Scientist: The target is a bacterial baseplate protein J-like domain-containing protein.

Target sequence: MTERTYPADPAAAALRLFLGWFGAHYARSVSVPSAASDGAVLHAAVTVGRQWEVAVGVLNTVAPDATLAFEAARAAIEQRLDTEGRSIVLWVPRGASLPSGEPGLSQLVLAVEQADQLEADGRLEVRRPVNLYLRRTATTGSVVSVLGGLAAHWAQFTNRVPGSFQLNARELYRLPASAEEREALAERIVLAAGQPDVDDSQVVRAEDVWTANELHEGGSYVIGSPVMESDEASAQLRRNLRALLKKVEPGLRAQVAPKALVVLGAATYAEEEKLTWALRGMDPTLFAGYDILAVVADGVVKVVLEPPRQTLPWDAPPG

Starting binder: GFENIDLTSMEDRRRVYRFLSRTLRKSKRLLKKAERAGSGNEELKRILREIIRLTEEGMDILDR

Predicted complex (target, then binder):
Amino acid sequence: MTERTYPADPAAAALRLFLGWFGAHYARSVSVPSAASDGAVLHAAVTVGRQWEVAVGVLNTVAPDATLAFEAARAAIEQRLDTEGRSIVLWVPRGASLPSGEPGLSQLVLAVEQADQLEADGRLEVRRPVNLYLRRTATTGSVVSVLGGLAAHWAQFTNRVPGSFQLNARELYRLPASAEEREALAERIVLAAGQPDVDDSQVVRAEDVWTANELHEGGSYVIGSPVMESDEASAQLRRNLRALLKKVEPGLRAQVAPKALVVLGAATYAEEEKLTWALRGMDPTLFAGYDILAVVADGVVKVVLEPPRQTLPWDAPPG
Amino acid sequence: GFENIDLTSMEDRRRVYRFLSRTLRKSKRLLKKAERAGSGNEELKRILREIIRLTEEGMDILDR
Repeated sequence: MTERTYPADPAAAALRLFLGWFGAHYARSVSVPSAASDGAVLHAAVTVGRQWEVAVGVLNTVAPDATLAFEAARAAIEQRLDTEGRSIVLWVPRGASLPSGEPGLSQLVLAVEQADQLEADGRLEVRRPVNLYLRRTATTGSVVSVLGGLAAHWAQFTNRVPGSFQLNARELYRLPASAEEREALAERIVLAAGQPDVDDSQVVRAEDVWTANELHEGGSYVIGSPVMESDEASAQLRRNLRALLKKVEPGLRAQVAPKALVVLGAATYAEEEKLTWALRGMDPTLFAGYDILAVVADGVVKVVLEPPRQTLPWDAPPG
Repeated sequence: GFENIDLTSMEDRRRVYRFLSRTLRKSKRLLKKAERAGSGNEELKRILREIIRLTEEGMDILDR
């Protein structure tokens, strides 16, 4: 299982996830007679229902990682997943490191394999064990101060703990999507906070939950960047998007077929919303030639623009 | 289920599409696994090929 029929870069992963949505949304088979990518943009010719065409462009906004260590780890994981006969898109949260060797490599691959059985909607939750460290900072109050990325995703601890605490969650980049699982983790933290202090900190076991998608066949992709999220202020993102649009547009404008534009984003919570806001803040005439506009980020395909029903030639059963 | 399917209904077409697409993917994966194992399980391989063929015919109907 080493054959690839698509370009090897992340733009092709975005294309393939978009086409999964496309086929399901219109109830039409799709095939890709040609696709070409330079890493930043991808052009694809897509056949719909064996008789219609759509031209698809992909804008890759995920900054390539310049470090050799990250690229080597990414490639090793992709090769291991391909050897196991799987075709997976693995979304790596910004700043998270990848295992460069054993046992971490095999542990990650196993976590991906086990995740295949947990999601009904085609997205997979890849669960990686981590330790959180809880320490009392005062005997008064009822609050937990969280160190690390995703404070907005944590359950509120105010009035649930006997004192003031610090929770070191720096190894945690994502929480489970389930509110029930998030509350169960919060309850474990509350229980730990209620224990007598014996030493400086207590260990609370948790899982860092990454996103993956299954593809039908072909190769696997690891999408991510070791660069911590800098200020993704809309101005810089919009400048990048304009540059990518300028690059992809000539090849798509030459096509007679209806056109779709797909924007690949990072593995950050709500990245699809950030990209949506960035796109809406741009000159809408930049998008006038496109019939469909979608964002693919962190395992989610979000359609930003699509025409009314029965506008596109493949969008109907007769009748 | 597929009781009272109406292929002029877009909701029903999507439901059938998802079923056929899932069946096709799983059957192809199982067939590849059986083929990688070498000789043996020839009746299973034959049945999987027939499931794939019928499933592809169903997809063709939806494409019309």

Colleague: All structures and outcomes here come from computation, not from experiment.

Scientist: What does the first step, S21D in the binder's first helix, do?

Colleague: It is predicted to improve binding. Serine only grazes target H216, whereas aspartate hydrogen-bonds to it through both side chain and backbone. That seems to outweigh losing the salt bridge between binder R25 and target E214. This becomes the baseline.

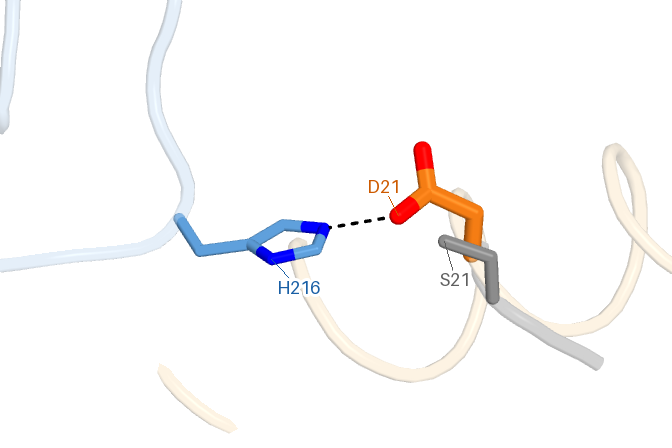
S21D beside target H216, with the old side chain gray, the new one orange and target residues blue. Here and below, any dashes link polar atoms that lie close in one sampled model; the discussion ignores those that don't recur across predictions.

Scientist: And K32R, further along that helix?

Colleague: The modelled interaction gets stronger, so the change stays. Lysine hydrogen-bonds to target T2 and rests against G85. Arginine instead bonds to the backbone of target G85 and H216, probably because its broad guanidinium group can span both loops. Binder R25 also regains its salt bridge.

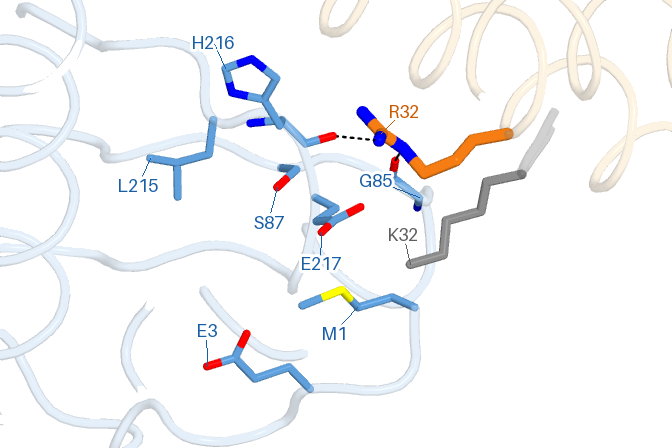
K32R among target G85, S87, H216 and E217.

Scientist: What about R64Y, at the binder's C-terminus?

Colleague: It is a far poorer predicted binder. Arginine hardly meets target R28, while tyrosine lies against and hydrogen-bonds to R28 and D315, adding a backbone bond to target R50. But the binder shifts, and its Y17 leaves target G23 and A24. The local gains may come at the expense of the overall fit.

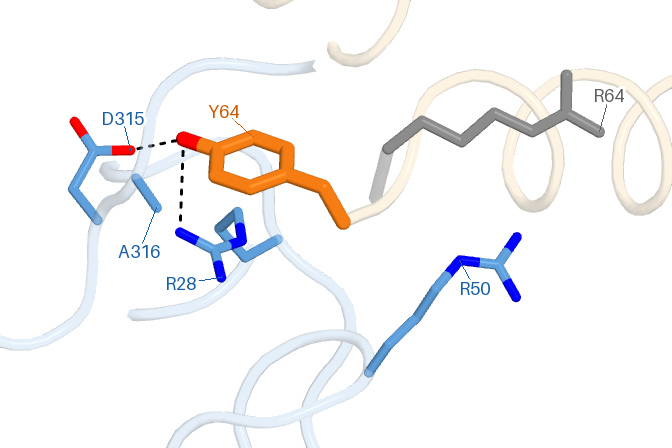
R64Y with target R28, R50 and D315.

Scientist: Suppose R13Y and R25K come together in the first helix.

Colleague: Predicted binding is much weaker. In the baseline, binder R13 touches target P318, close to the like-charged R28, while binder R25 lies along target E214 and H216, pairing with the glutamate. The variant cannot be placed reliably, so its contacts are unknown, and this step cannot separate the changes.

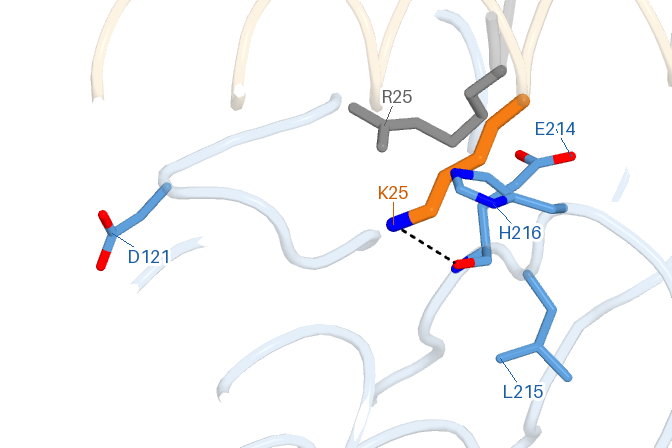
R25K, with target E214, L215 and H216.

Scientist: How does D63Q, in the second helix, fare?

Colleague: It is predicted to be strongly deleterious. The aspartate nestles against target S29 and G49, hydrogen-bonding to the side chain and backbone of S29, while its own backbone bonds to target R28. Glutamine yields no dependable binding position. This loop plausibly needs a short, negatively charged acceptor.

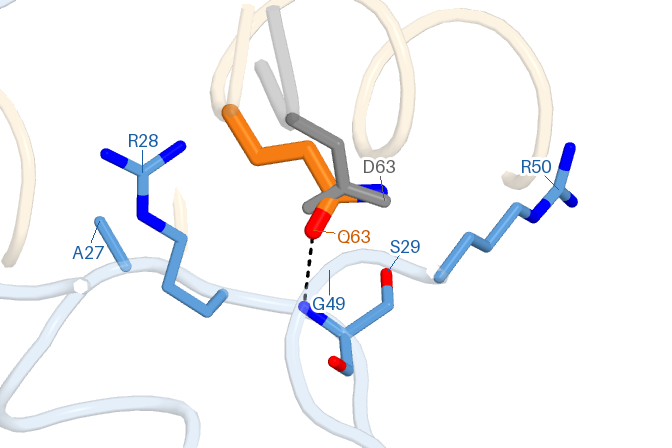
D63Q with target R28, S29, G49 and R50.

Scientist: What of L7F, in the binder's opening loop, with Y17W in its first helix?

Colleague: The modelled interaction gets much weaker. Leucine brushes target P318, and phenylalanine finds no lasting partner. Tyrosine covers target G23, A24, A27 and R28, but tryptophan misses A24, and binder D21 loses its backbone bond to target H216. The larger ring may fit poorly, though either change could be responsible.

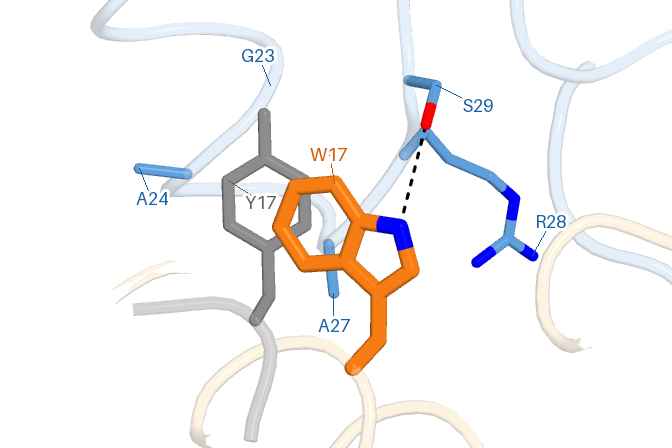
Y17W beside target G23, A24, A27 and R28.

Scientist: And R29F with M59F, one in each helix?

Colleague: The pair is predicted to be beneficial, and both join the baseline. Position 29 trades salt bridges with target D116 and E214 for contact with target R86, and an aromatic face can suit an arginine. At 59, methionine has no stable contact, while phenylalanine just reaches target S29. Neither change can take the credit alone.

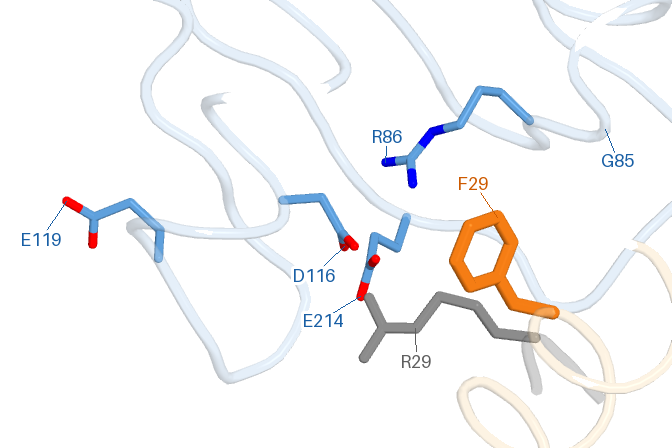
R29F among target R86, D116 and E214.

Scientist: What does R13Y do by itself?

Colleague: It is predicted to impair binding severely. Tyrosine keeps the contact with target P318 and removes a positive charge near target R28, which looks helpful, so the contacts don't explain the result. It does suggest that R13Y contributes to the loss when paired with R25K.

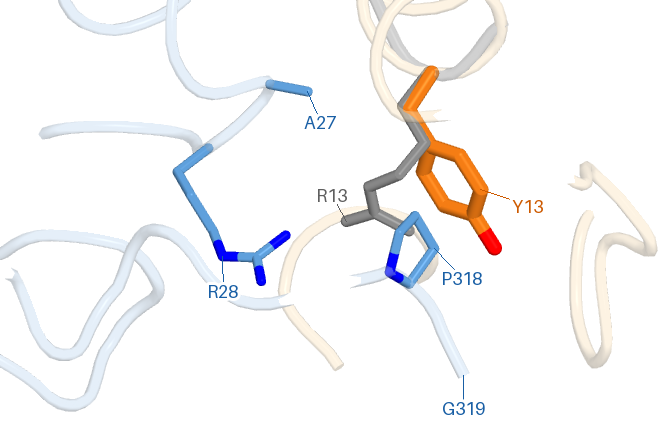
R13Y near target R28 and P318.

Scientist: How about K26Y, in the first helix, together with R64Y?

Colleague: That gives a much poorer predicted binder. Position 26 exchanges a salt bridge with target E214 for contact with target E119. Position 64 loses its backbone bond to target R28 and only skims R50. Binder D21, R25 and K28 also lose contacts along target L215 to E217. Since R64Y is already unfavorable alone, the effect of K26Y remains uncertain.

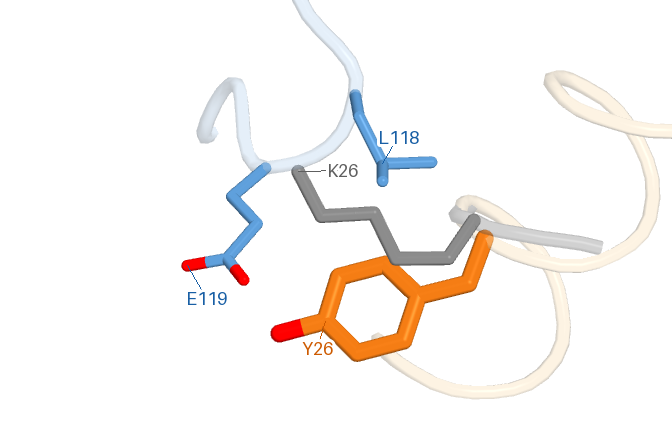
K26Y near target L118 and E119, with the old binder overlaid on the new pose.

Scientist: What if M10Q, early in the first helix, accompanies the reversal R32K?

Colleague: Predicted binding is weaker. Glutamine, like methionine, makes only glancing contacts around target H25 to A27. Lysine gives up the bonds to the backbone of target G85 and H216 and scarcely reaches E217. Given the earlier K32R step, the reversal is the likelier cause, although M10Q isn't tested alone.

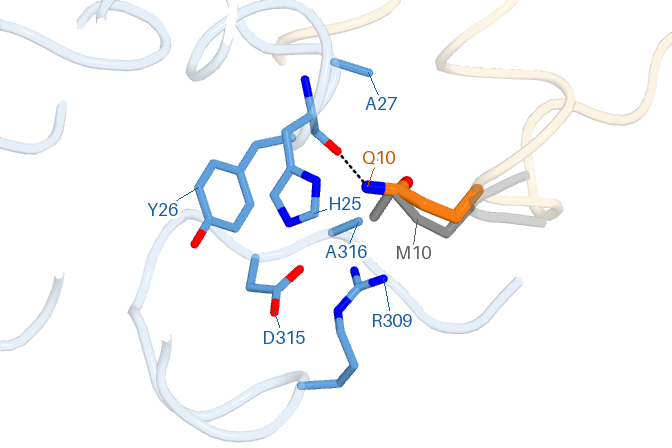
M10Q near target H25, Y26, A27, R309 and D315.

Scientist: And L62W, in the second helix?

Colleague: The modelled interaction becomes far weaker. Leucine's backbone bonds to target R28, whereas tryptophan sits against target A27 and bonds to its backbone. Elsewhere, binder L24 and K28 lose their packing against target H216 and E217, so accommodating the bulky ring may loosen the other end of the interface.

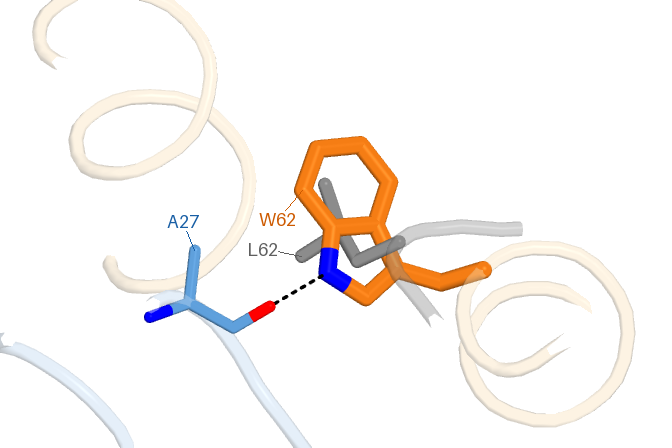
L62W beside target A27.

Scientist: What happens with F29Y?

Colleague: It is predicted to be about neutral, so the baseline keeps phenylalanine. Tyrosine still leans on target R86, and adds contact with target G85 and a hydrogen bond to E113. That bond may merely repay the cost of stripping water from the hydroxyl.

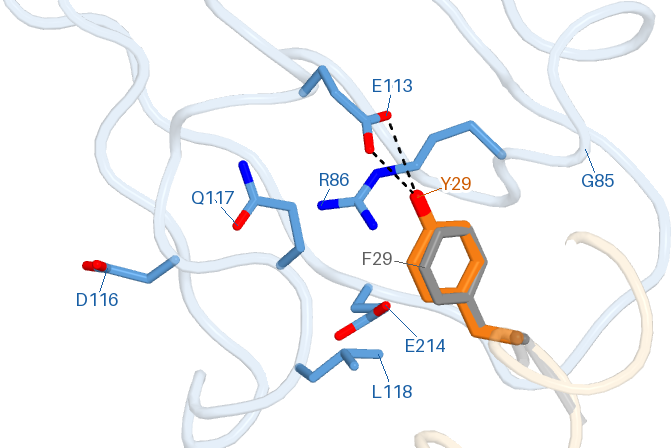
F29Y with target G85, R86 and E113.

Scientist: What about Y17Q combined with D63E?

Colleague: Together they are predicted to impair binding greatly, and no trustworthy arrangement emerges. Y17Q removes the ring covering target G23, A24 and A27. D63E keeps the charge but lengthens the side chain that bonds to target S29. A need for short reach would fit D63Q too, but this pair cannot establish it.

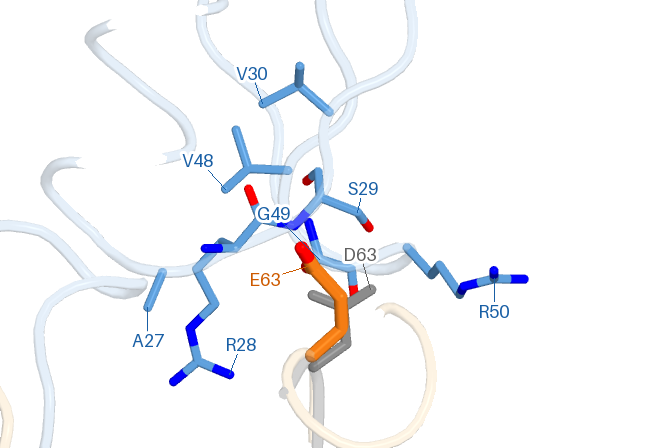
D63E near target R28, S29 and G49, with the variant overlaid on the earlier design's pose.

Scientist: And Y17S alone?

Colleague: Predicted binding is far weaker. Serine touches target A27 but not G23 or A24, and binder D21 loses its backbone bond to target H216. These small target residues probably offer a shallow surface that tyrosine covers well, consistent with the tryptophan and glutamine variants also faring poorly.

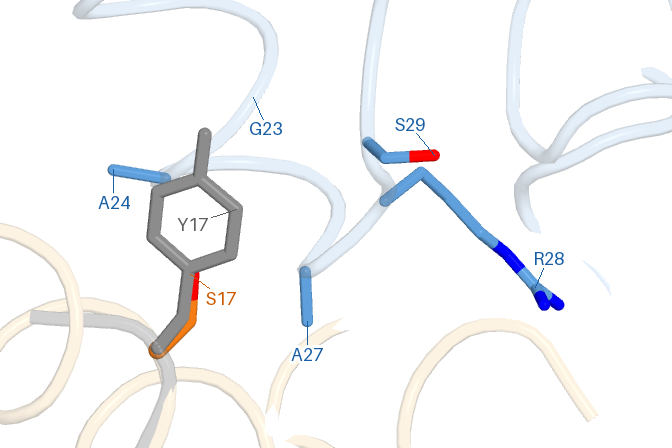
Y17S beside target G23, A24 and A27.

Scientist: Which design is best overall?

Colleague: The one carrying S21D, R29F, K32R and M59F. It is a far better predicted binder than the starting design, with a confidently modelled interface.

Final binder: GFENIDLTSMEDRRRVYRFLDRTLRKSKFLLRKAERAGSGNEELKRILREIIRLTEEGFDILDR

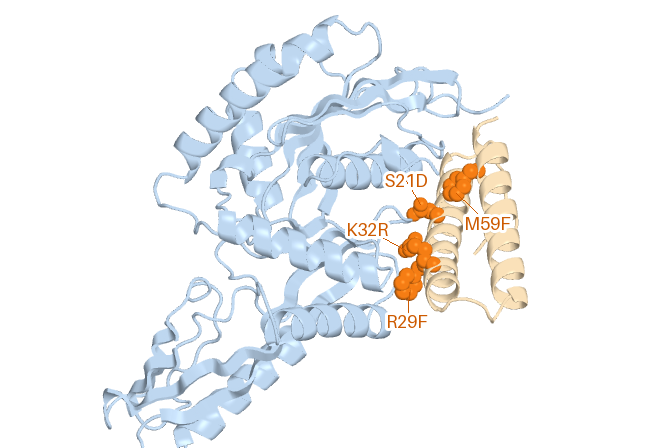
The final complex, with the target pale blue, the binder pale orange and side chains that differ from the start as orange spheres.

Scientist: So what does this target want from a binder?

Colleague: The predictions favor holding two regions at once. Around target E214 to E217, they favor a hydrogen-bonding aspartate at binder position 21 and an arginine at 32 that bridges to target G85. Binder R25, K26 and K28 supply positive partners for the glutamates, and either phenylalanine or tyrosine at 29 suits target R86.

Around target G23 to S29, they favor tyrosine at binder position 17 and aspartate at 63, with R13, L62 and R64 retained. They argue against shrinking 17, putting glutamine at 63, or placing large aromatics at 13, 62 or 64. New local contacts are no guarantee of stronger predicted binding, especially when established ones are lost elsewhere.